The binder covers a face of the DUF2845 domain-containing protein from Pseudoalteromonas that is made of β-strands and an adjoining loop. Hydrophobic side chains lie there among arginines, lysines and acidic residues. The binder, an 89-residue helical minibinder, meets this surface mainly through helix 3, helix 4 and the loop between them.

Target sequence: MNNAFRRLATTLAGSVLVAASNLAYADLSLLPLPEDFTTRMTVEKKYPMVLDGFTRLSDNEVTDFYQSKLGEPLNITSDIGRFTLFYDVNGHPVRISVYQRDEWTEISAMVSAANE

Starting binder sequence: NEKLEELKALFKPLLAEIKKDKSEEAIQEFVEEIIEYIKENKITEEDFASVLFEVYEYARKHSPLSPEEMDFLSEIAKEIYKEVQKINQ

Predicted complex (target, then binder):
Amino acid sequence: MNNAFRRLATTLAGSVLVAASNLAYADLSLLPLPEDFTTRMTVEKKYPMVLDGFTRLSDNEVTDFYQSKLGEPLNITSDIGRFTLFYDVNGHPVRISVYQRDEWTEISAMVSAANE
Amino acid sequence: NEKLEELKALFKPLLAEIKKDKSEEAIQEFVEEIIEYIKENKITEEDFASVLFEVYEYARKHSPLSPEEMDFLSEIAKEIYKEVQKINQ
Repeated sequence: MNNAFRRLATTLAGSVLVAASNLAYADLSLLPLPEDFTTRMTVEKKYPMVLDGFTRLSDNEVTDFYQSKLGEPLNITSDIGRFTLFYDVNGHPVRISVYQRDEWTEISAMVSAANE
Repeated sequence: NEKLEELKALFKPLLAEIKKDKSEEAIQEFVEEIIEYIKENKITEEDFASVLFEVYEYARKHSPLSPEEMDFLSEIAKEIYKEVQKINQ
């Protein structure tokens, strides 16, 4: 019996409080997304802004997409099953981690506050 | 930051339970513990965002969670985020 879990679901119904904080939103337009991107989660009120989701583009196509939108990355690092693109967009550090799965590519991104 | 490391550590049992068999009772207890920590330590939205990014990185690399398990984690993260927003009103 999950009364606390049901209270958590009831807390979701109070999403009006989320809308009241729109004035402090980080600028999501600093992070382009593929047209078919499905967002799973965002934290976007203030910097750092964090986003997670997936696209049908392959990892190479994701890289090409970001190059066409943002230009050459400042750096690219790779790890087993992941690579990360690093950008500076209008003074904001942007990290884009790319995970290729069988049918889709997962993207996690973080946009930090501007360095000034 | 000690608080951020402690909060990340509280997510690890939750990730393990999601991977195992998603016992609702166990998940509820872990989520309640995370929410209590956030309230007691007045975790900011900025700190939560940083922790969440690292939790997602850990979940994909070390658990690793499947896409369906990541969807489930994301629904839980949305619940927790609403509590963070309430505290930071």

All structures and effects here are computational, so a prediction rather than an assay decides each outcome. Each trial makes its substitutions in the current lead, the best binder so far, and is compared with it.

## Trial 1: p.Met70Lys

What p.Met70Lys does to predicted binding, relative to the starting design, is reduce it sharply. The binder's Met70, in helix 4, only grazes target Arg40 and Glu106. With lysine, the complex cannot be placed reliably, so its contacts are unknown. A positive charge near target Arg40, or poorer packing within the binder, may be responsible. Met70 stays.

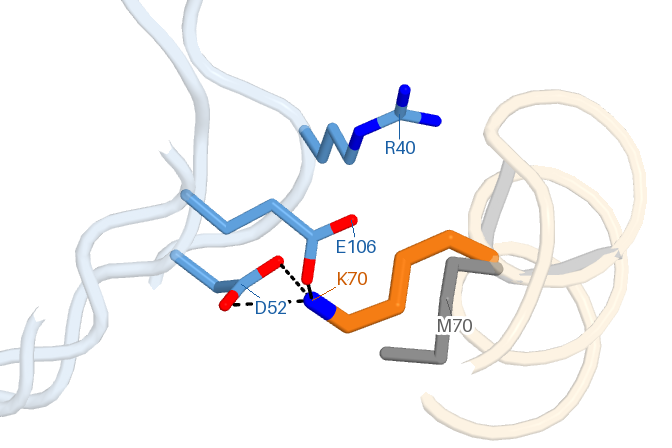
Close-up of p.Met70Lys with target Arg40, Asp52 and Glu106; in the close-ups, the old side chain is gray, the new one orange and target residues blue. The close-ups each come from a single predicted structure, whose polar contacts are dashed; only those that persist from model to model count as bonds in the text.

## Trial 2: p.Glu57Ser

When p.Glu57Ser is introduced into the current lead, predicted binding is weakened. The binder's Glu57, in helix 3, hydrogen-bonds to target Tyr99, whereas serine loses that bond and only brushes target Arg82. A short, neutral side chain probably serves this basic neighborhood less well than a carboxylate. The substitution is dropped.

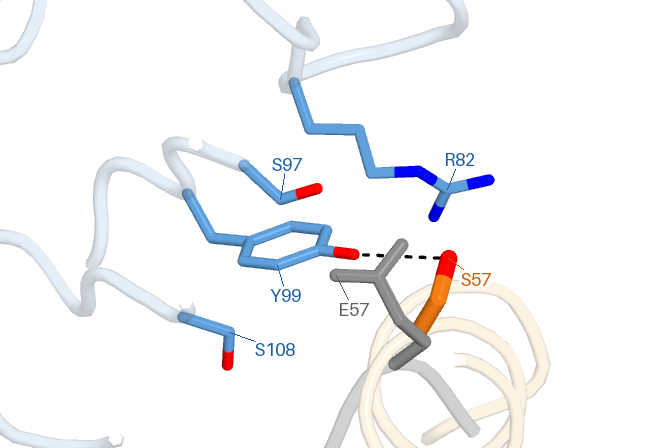
Close-up of p.Glu57Ser with target Arg82, Ser97, Tyr99 and Ser108.

## Trial 3: p.Glu24Ser

For p.Glu24Ser, the predicted affinity shows no real departure from the current lead. The binder's Glu24, in helix 2, has only a faint contact with target Asn2, and serine has no consistent partner. Although the pose shifts, the position appears peripheral. Glu24 stays.

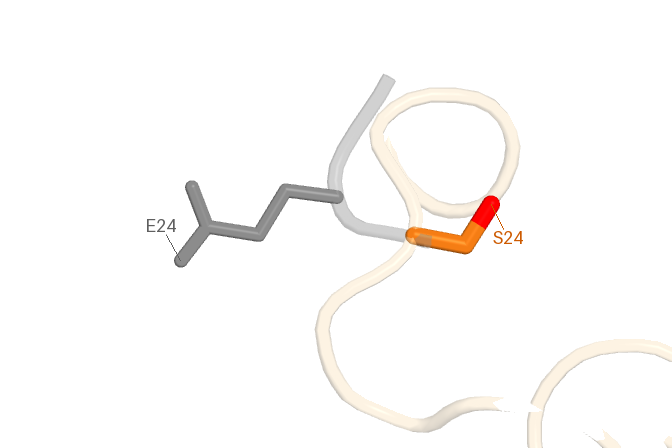
Close-up of p.Glu24Ser, with the old binder overlaid on the new pose and no target residue near enough to draw.

## Trial 4: p.Lys61Val

The modelled interface after p.Lys61Val is plausibly much more stable. The binder's Lys61, in helix 3, forms a salt bridge with target Asp79 but also presses its positive charge close to target Arg82. Valine keeps the contact with Arg82 without the charge. The pose shifts, and binder Arg60 loses its hydrogen bond to target Ser108. Relief of repulsion likely outweighs the lost interactions. This variant becomes the current lead.

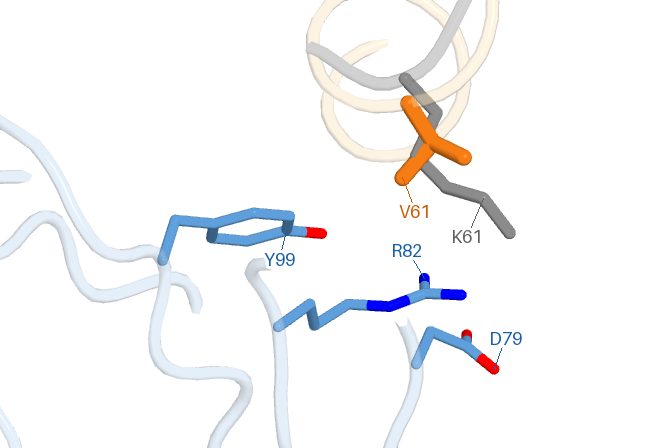
Close-up of p.Lys61Val with target Asp79, Arg82 and Tyr99.

## Trial 5: p.Glu46Trp/p.Val61Trp

On this target, p.Glu46Trp/p.Val61Trp is predicted to be a severe impairment. In helix 3 of the current lead, Glu46 forms a salt bridge with target Lys46, and Val61 rests against target Arg82. The variant yields no trustworthy pose. Either bulky ring could crowd the interface, but their effects cannot be separated. Neither is kept.

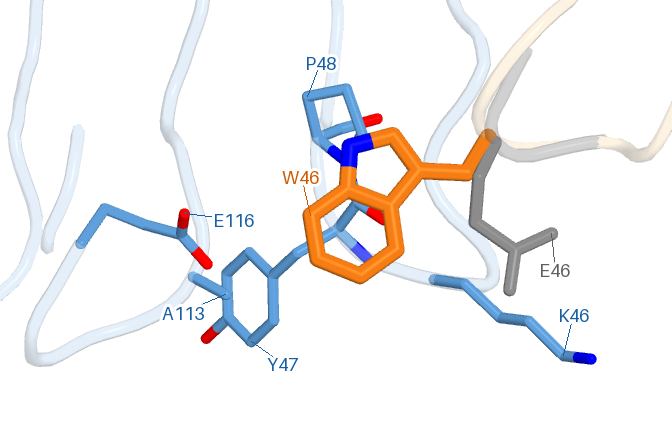
Close-up of p.Glu46Trp, with the variant overlaid on the earlier design's pose, showing target Lys46, Tyr47, Pro48, Ala113 and Glu116.

## Trial 6: p.Arg60Lys

The p.Arg60Lys variant greatly reduces predicted binding relative to the current lead. The binder's Arg60, in helix 3, lies against target Tyr99 and forms salt bridges with Asp52 and Glu106, despite the nearby positive charges of Arg40 and Arg101. Lysine preserves the bridges and adds hydrogen bonds, so the local contacts do not explain the drop. Elsewhere, contacts with target Arg40, Val43 and Lys46 are lost. Arginine's broad, flat end may seat the binder in a way that charge alone cannot. Arg60 stays.

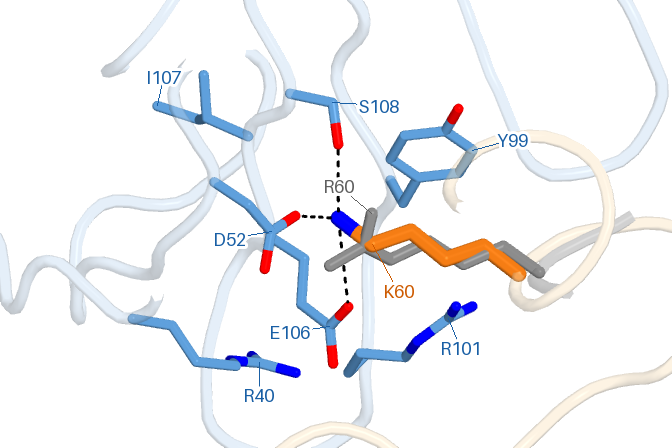
Close-up of p.Arg60Lys with target Arg40, Asp52, Tyr99, Arg101, Glu106 and Ser108.

## Trial 7: p.Glu57Asp

With p.Glu57Asp in the current lead, predicted binding is improved. In the present pose, the binder's Glu57 forms a salt bridge with target Arg82 but no longer bonds to Tyr99. Aspartate, shorter by a methylene, keeps the bridge and restores the hydrogen bond to Tyr99. Its carboxylate seems well placed for both partners in this background. Asp57 is carried forward.

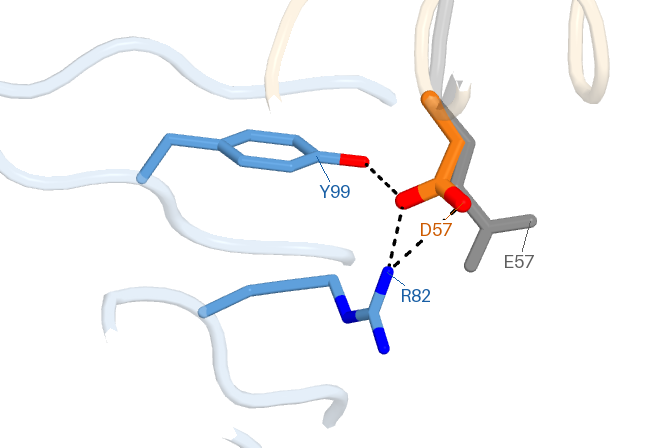
Close-up of p.Glu57Asp with target Arg82 and Tyr99, the old binder overlaid on the new pose.

## Trial 8: p.Ser74Gln

The predicted affinity of p.Ser74Gln shows a steep decline from the current lead. The binder's Ser74, in helix 4, sits against target Arg40. Glutamine keeps that contact and adds a hydrogen bond to target Asp52. However, binder Leu65 and Pro67 lose backbone hydrogen bonds to target Arg101 and Arg40, respectively, and binder Met70 no longer rests on Arg40. The longer side chain may wedge the loop and helix 4 out of place. Ser74 stays.

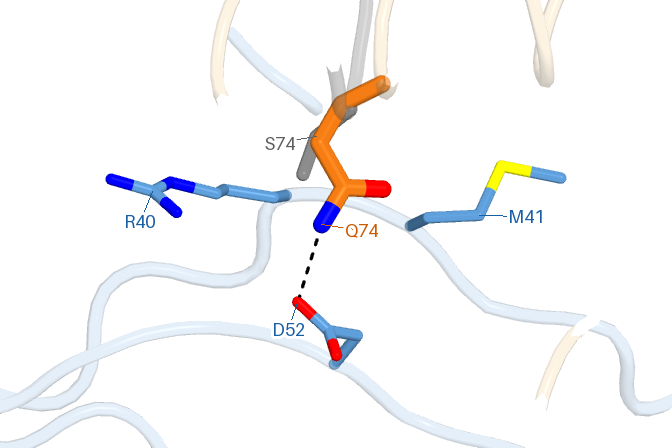
Close-up of p.Ser74Gln with target Arg40, Met41 and Asp52.

## Trial 9: p.Arg60Val

After p.Arg60Val, the modelled interface is plausibly far less stable. Valine still touches target Tyr99 and Glu106, but arginine's salt bridges to Asp52 and Glu106 disappear. The pose shifts, and binder Asp57 exchanges its hydrogen bond to target Tyr99 for one to Ser97. Valine is probably too short to span this site. The substitution is dropped.

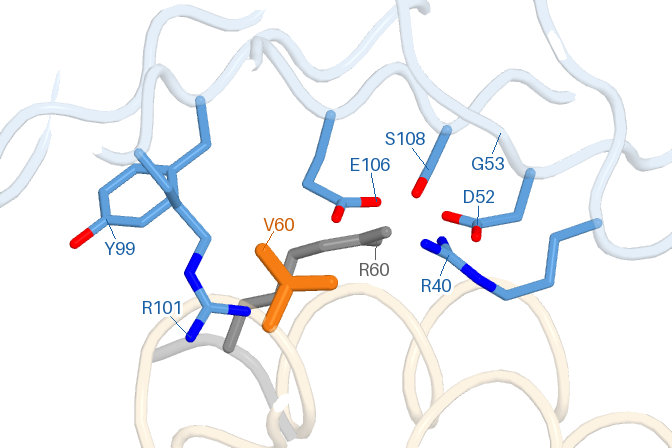
Close-up of p.Arg60Val with target Arg40, Asp52, Tyr99, Arg101 and Glu106.

## Trial 10: p.Leu65Phe/p.Pro67His

On this target, p.Leu65Phe/p.Pro67His is a probable improvement in predicted binding. In the binder's loop, Phe65 keeps leucine's backbone hydrogen bond to target Arg101. In helix 4, Pro67 touches target Trp104 and bonds to Arg40 through the backbone. Histidine retains the Trp104 contact, reaches target Phe54 and hydrogen-bonds to Arg40 and Glu106. A polar aromatic ring would suit this mix of rings and charges, although neither substitution is tested alone. Both are carried forward.

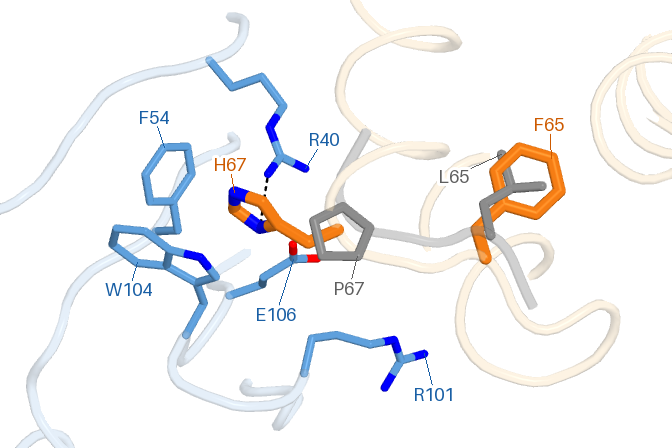
Close-up of p.Leu65Phe/p.Pro67His with target Arg40, Phe54, Arg101, Trp104 and Glu106.

## Trial 11: p.Arg60Lys

What p.Arg60Lys does to predicted binding in this newer background is reduce it. Here lysine loses arginine's salt bridges to target Asp52 and Glu106, instead touching Arg82, Tyr99 and Glu106 and hydrogen-bonding to Ser108. Binder Asp57 and His67 also lose hydrogen bonds to target Tyr99 and Arg40, respectively. Lysine falls short with or without the bridges, which suggests that shape matters. Arg60 stays.

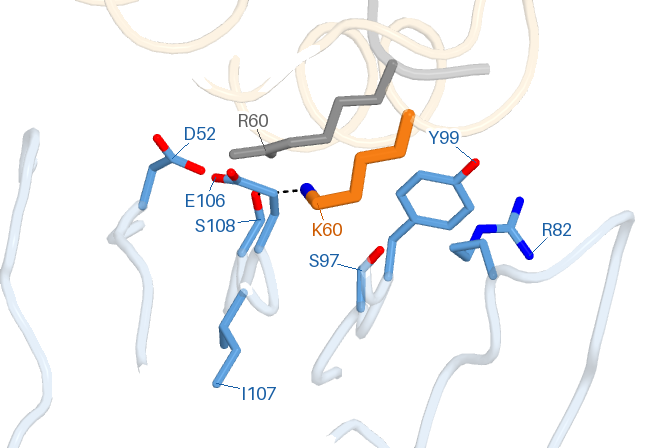
Close-up of p.Arg60Lys with target Asp52, Arg82, Tyr99, Glu106 and Ser108.

## Trial 12: p.Glu46Met

When p.Glu46Met is introduced, predicted binding is left essentially unchanged. The binder's Glu46 now only skims the target loop at Lys46, Tyr47 and Pro48. Methionine settles against Pro48, but a nonpolar contact at this edge apparently adds little. The current lead keeps Glu46.

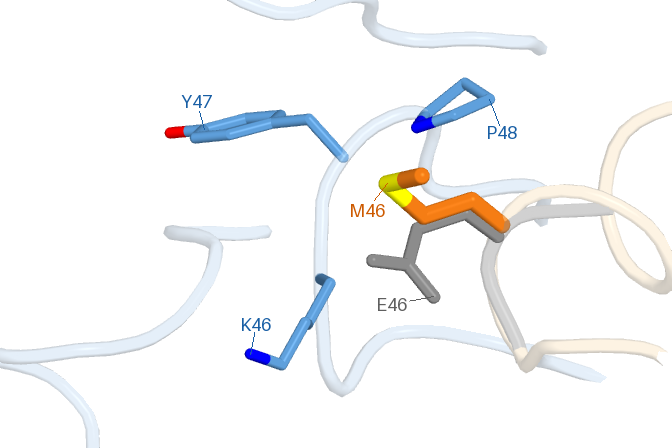
Close-up of p.Glu46Met with target Lys46, Tyr47 and Pro48.

## Trial 13: p.Arg60Trp

In predicted affinity, p.Arg60Trp is about level with the current lead. Tryptophan gives up the salt bridges but hydrogen-bonds to target Asp52, keeps the backbone bond to Arg101 and lies against Arg40, Tyr99, Arg101 and Glu106. It also removes the like-charge pairing with Arg40. A large, flat hydrogen-bond donor can apparently stand in for arginine, which would explain why tryptophan holds up where lysine and valine do not. With no gain, Arg60 stays.

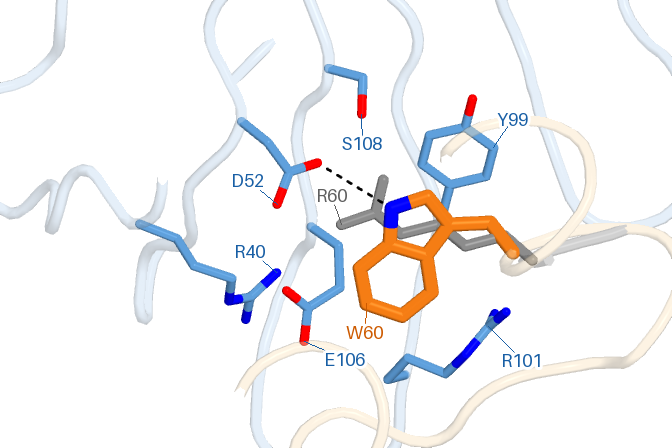
Close-up of p.Arg60Trp with target Arg40, Asp52, Tyr99, Arg101 and Glu106.

## Trial 14: p.Phe48Leu

The modelled interface after p.Phe48Leu is plausibly much less stable. The binder's Phe48, in helix 3, rests against target Val43, whereas leucine makes no lasting contact with the target. Binder Glu45 and Asp57 also lose packing against target Lys45 and Arg82, respectively. The ring may both reach Val43 and brace the helix. Phe48 stays.

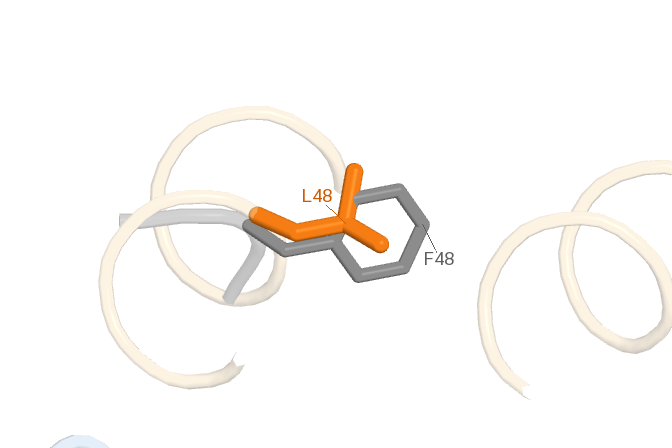
Close-up of p.Phe48Leu, with the old binder overlaid on the new pose and no target residue near enough to draw.

## Trial 15: p.Arg60Thr

On this target, p.Arg60Thr is predicted to be a major impairment. Threonine touches only target Tyr99, giving up arginine's interactions with Asp52, Arg101 and Glu106. Binder Asp57 and His67 lose the same hydrogen bonds as in trial 11, and a new salt bridge from binder Glu54 to target Arg95 does not compensate. Like valine, threonine seems too small for the site. It is not kept.

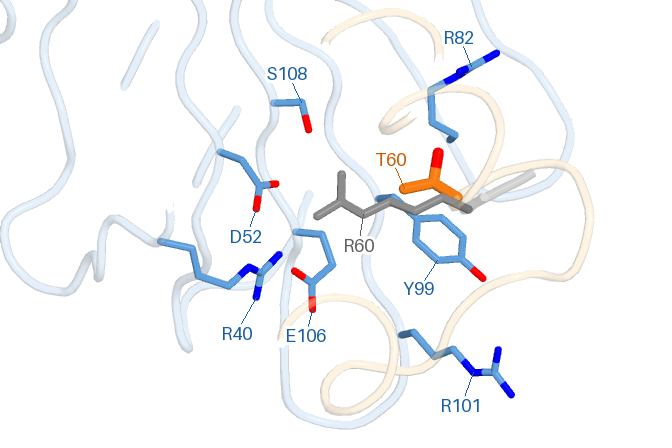
Close-up of p.Arg60Thr with target Arg40, Asp52, Tyr99, Arg101 and Glu106.

## Trial 16: p.Phe65Arg

The p.Phe65Arg variant strongly reduces predicted binding relative to the current lead. The binder's Phe65 makes a backbone hydrogen bond to target Arg101, a residue that the new arginine hardly reaches. Binder Arg60 loses its own backbone bond to Arg101 too. Since both leucine and phenylalanine support the bond from position 65, a hydrophobic side chain may hold the loop in shape, while a positive one may be repelled. Phe65 stays.

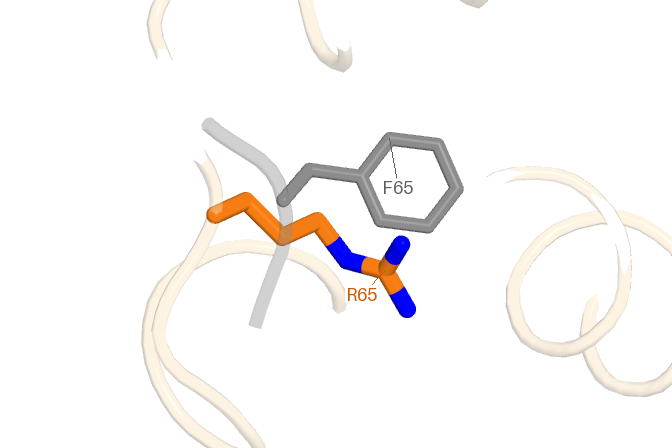
Close-up of p.Phe65Arg, with no target residue near enough to draw.

## Trial 17: p.Asp57Glu

With p.Asp57Glu in the current lead, predicted binding is essentially unchanged. Glutamate keeps the salt bridge to target Arg82 and adds one to Arg95, but loses aspartate's hydrogen bond to Tyr99 and its close packing against Arg82. The exchange appears even, so aspartate's advantage in trial 7 may depend on the background. Asp57 stays.

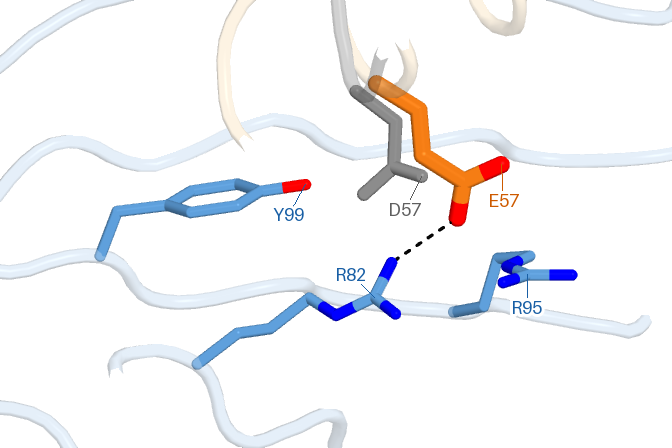
Close-up of p.Asp57Glu with target Arg82, Arg95 and Tyr99.

## The resulting design

The best design overall comes from trial 10 and carries p.Glu57Asp/p.Lys61Val/p.Leu65Phe/p.Pro67His. Its interface is modelled with confidence, and it is predicted to bind far better than the starting design.

Final binder sequence: NEKLEELKALFKPLLAEIKKDKSEEAIQEFVEEIIEYIKENKITEEDFASVLFEVYDYARVHSPFSHEEMDFLSEIAKEIYKEVQKINQ

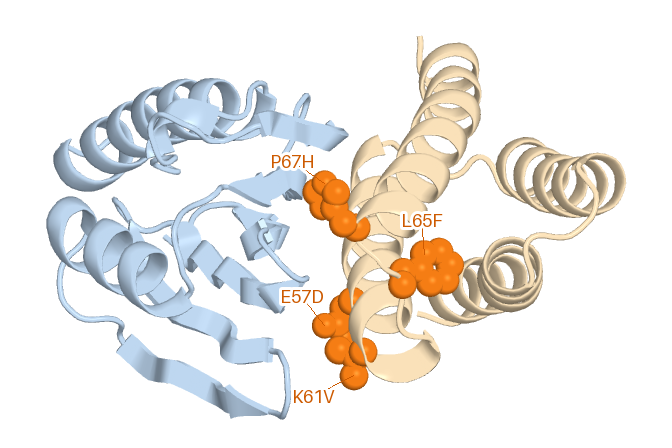
The whole final complex, with the target pale blue, the binder pale orange and side chains that differ from the start as orange spheres.

## What this target wants from a binder

The predictions favor hydrophobic cover over target Met41, Val43, Val50 and Met110, supplied by binder Phe48, Ala49, Leu52, Phe53, Ala77 and Tyr81. Only position 48 is varied among these, and there phenylalanine is strongly preferred to leucine.

Around target Arg82, they favor an acid at binder position 57 and a compact, uncharged residue such as valine at 61. Position 60 calls for a large, flat donor, arginine or tryptophan, that reaches target Asp52 while lying against Tyr99 and Glu106. Near target Arg101 and Trp104, the favored pair is hydrophobic Phe65 with polar, aromatic His67. Beside target Arg40, binder Asp71 supplies a salt bridge, and Met70 and the small Ser74 are best retained.

The predictions disfavor positive side chains at binder positions 61, 65 and 70, all near target arginines. They also disfavor serine at 57, lysine or short side chains at 60, glutamine at 74, and tryptophans at 46 and 61 together. Serine at 24 and methionine at 46 offer little, and an added hydrogen bond or salt bridge is no assurance of a gain when neighboring contacts are lost.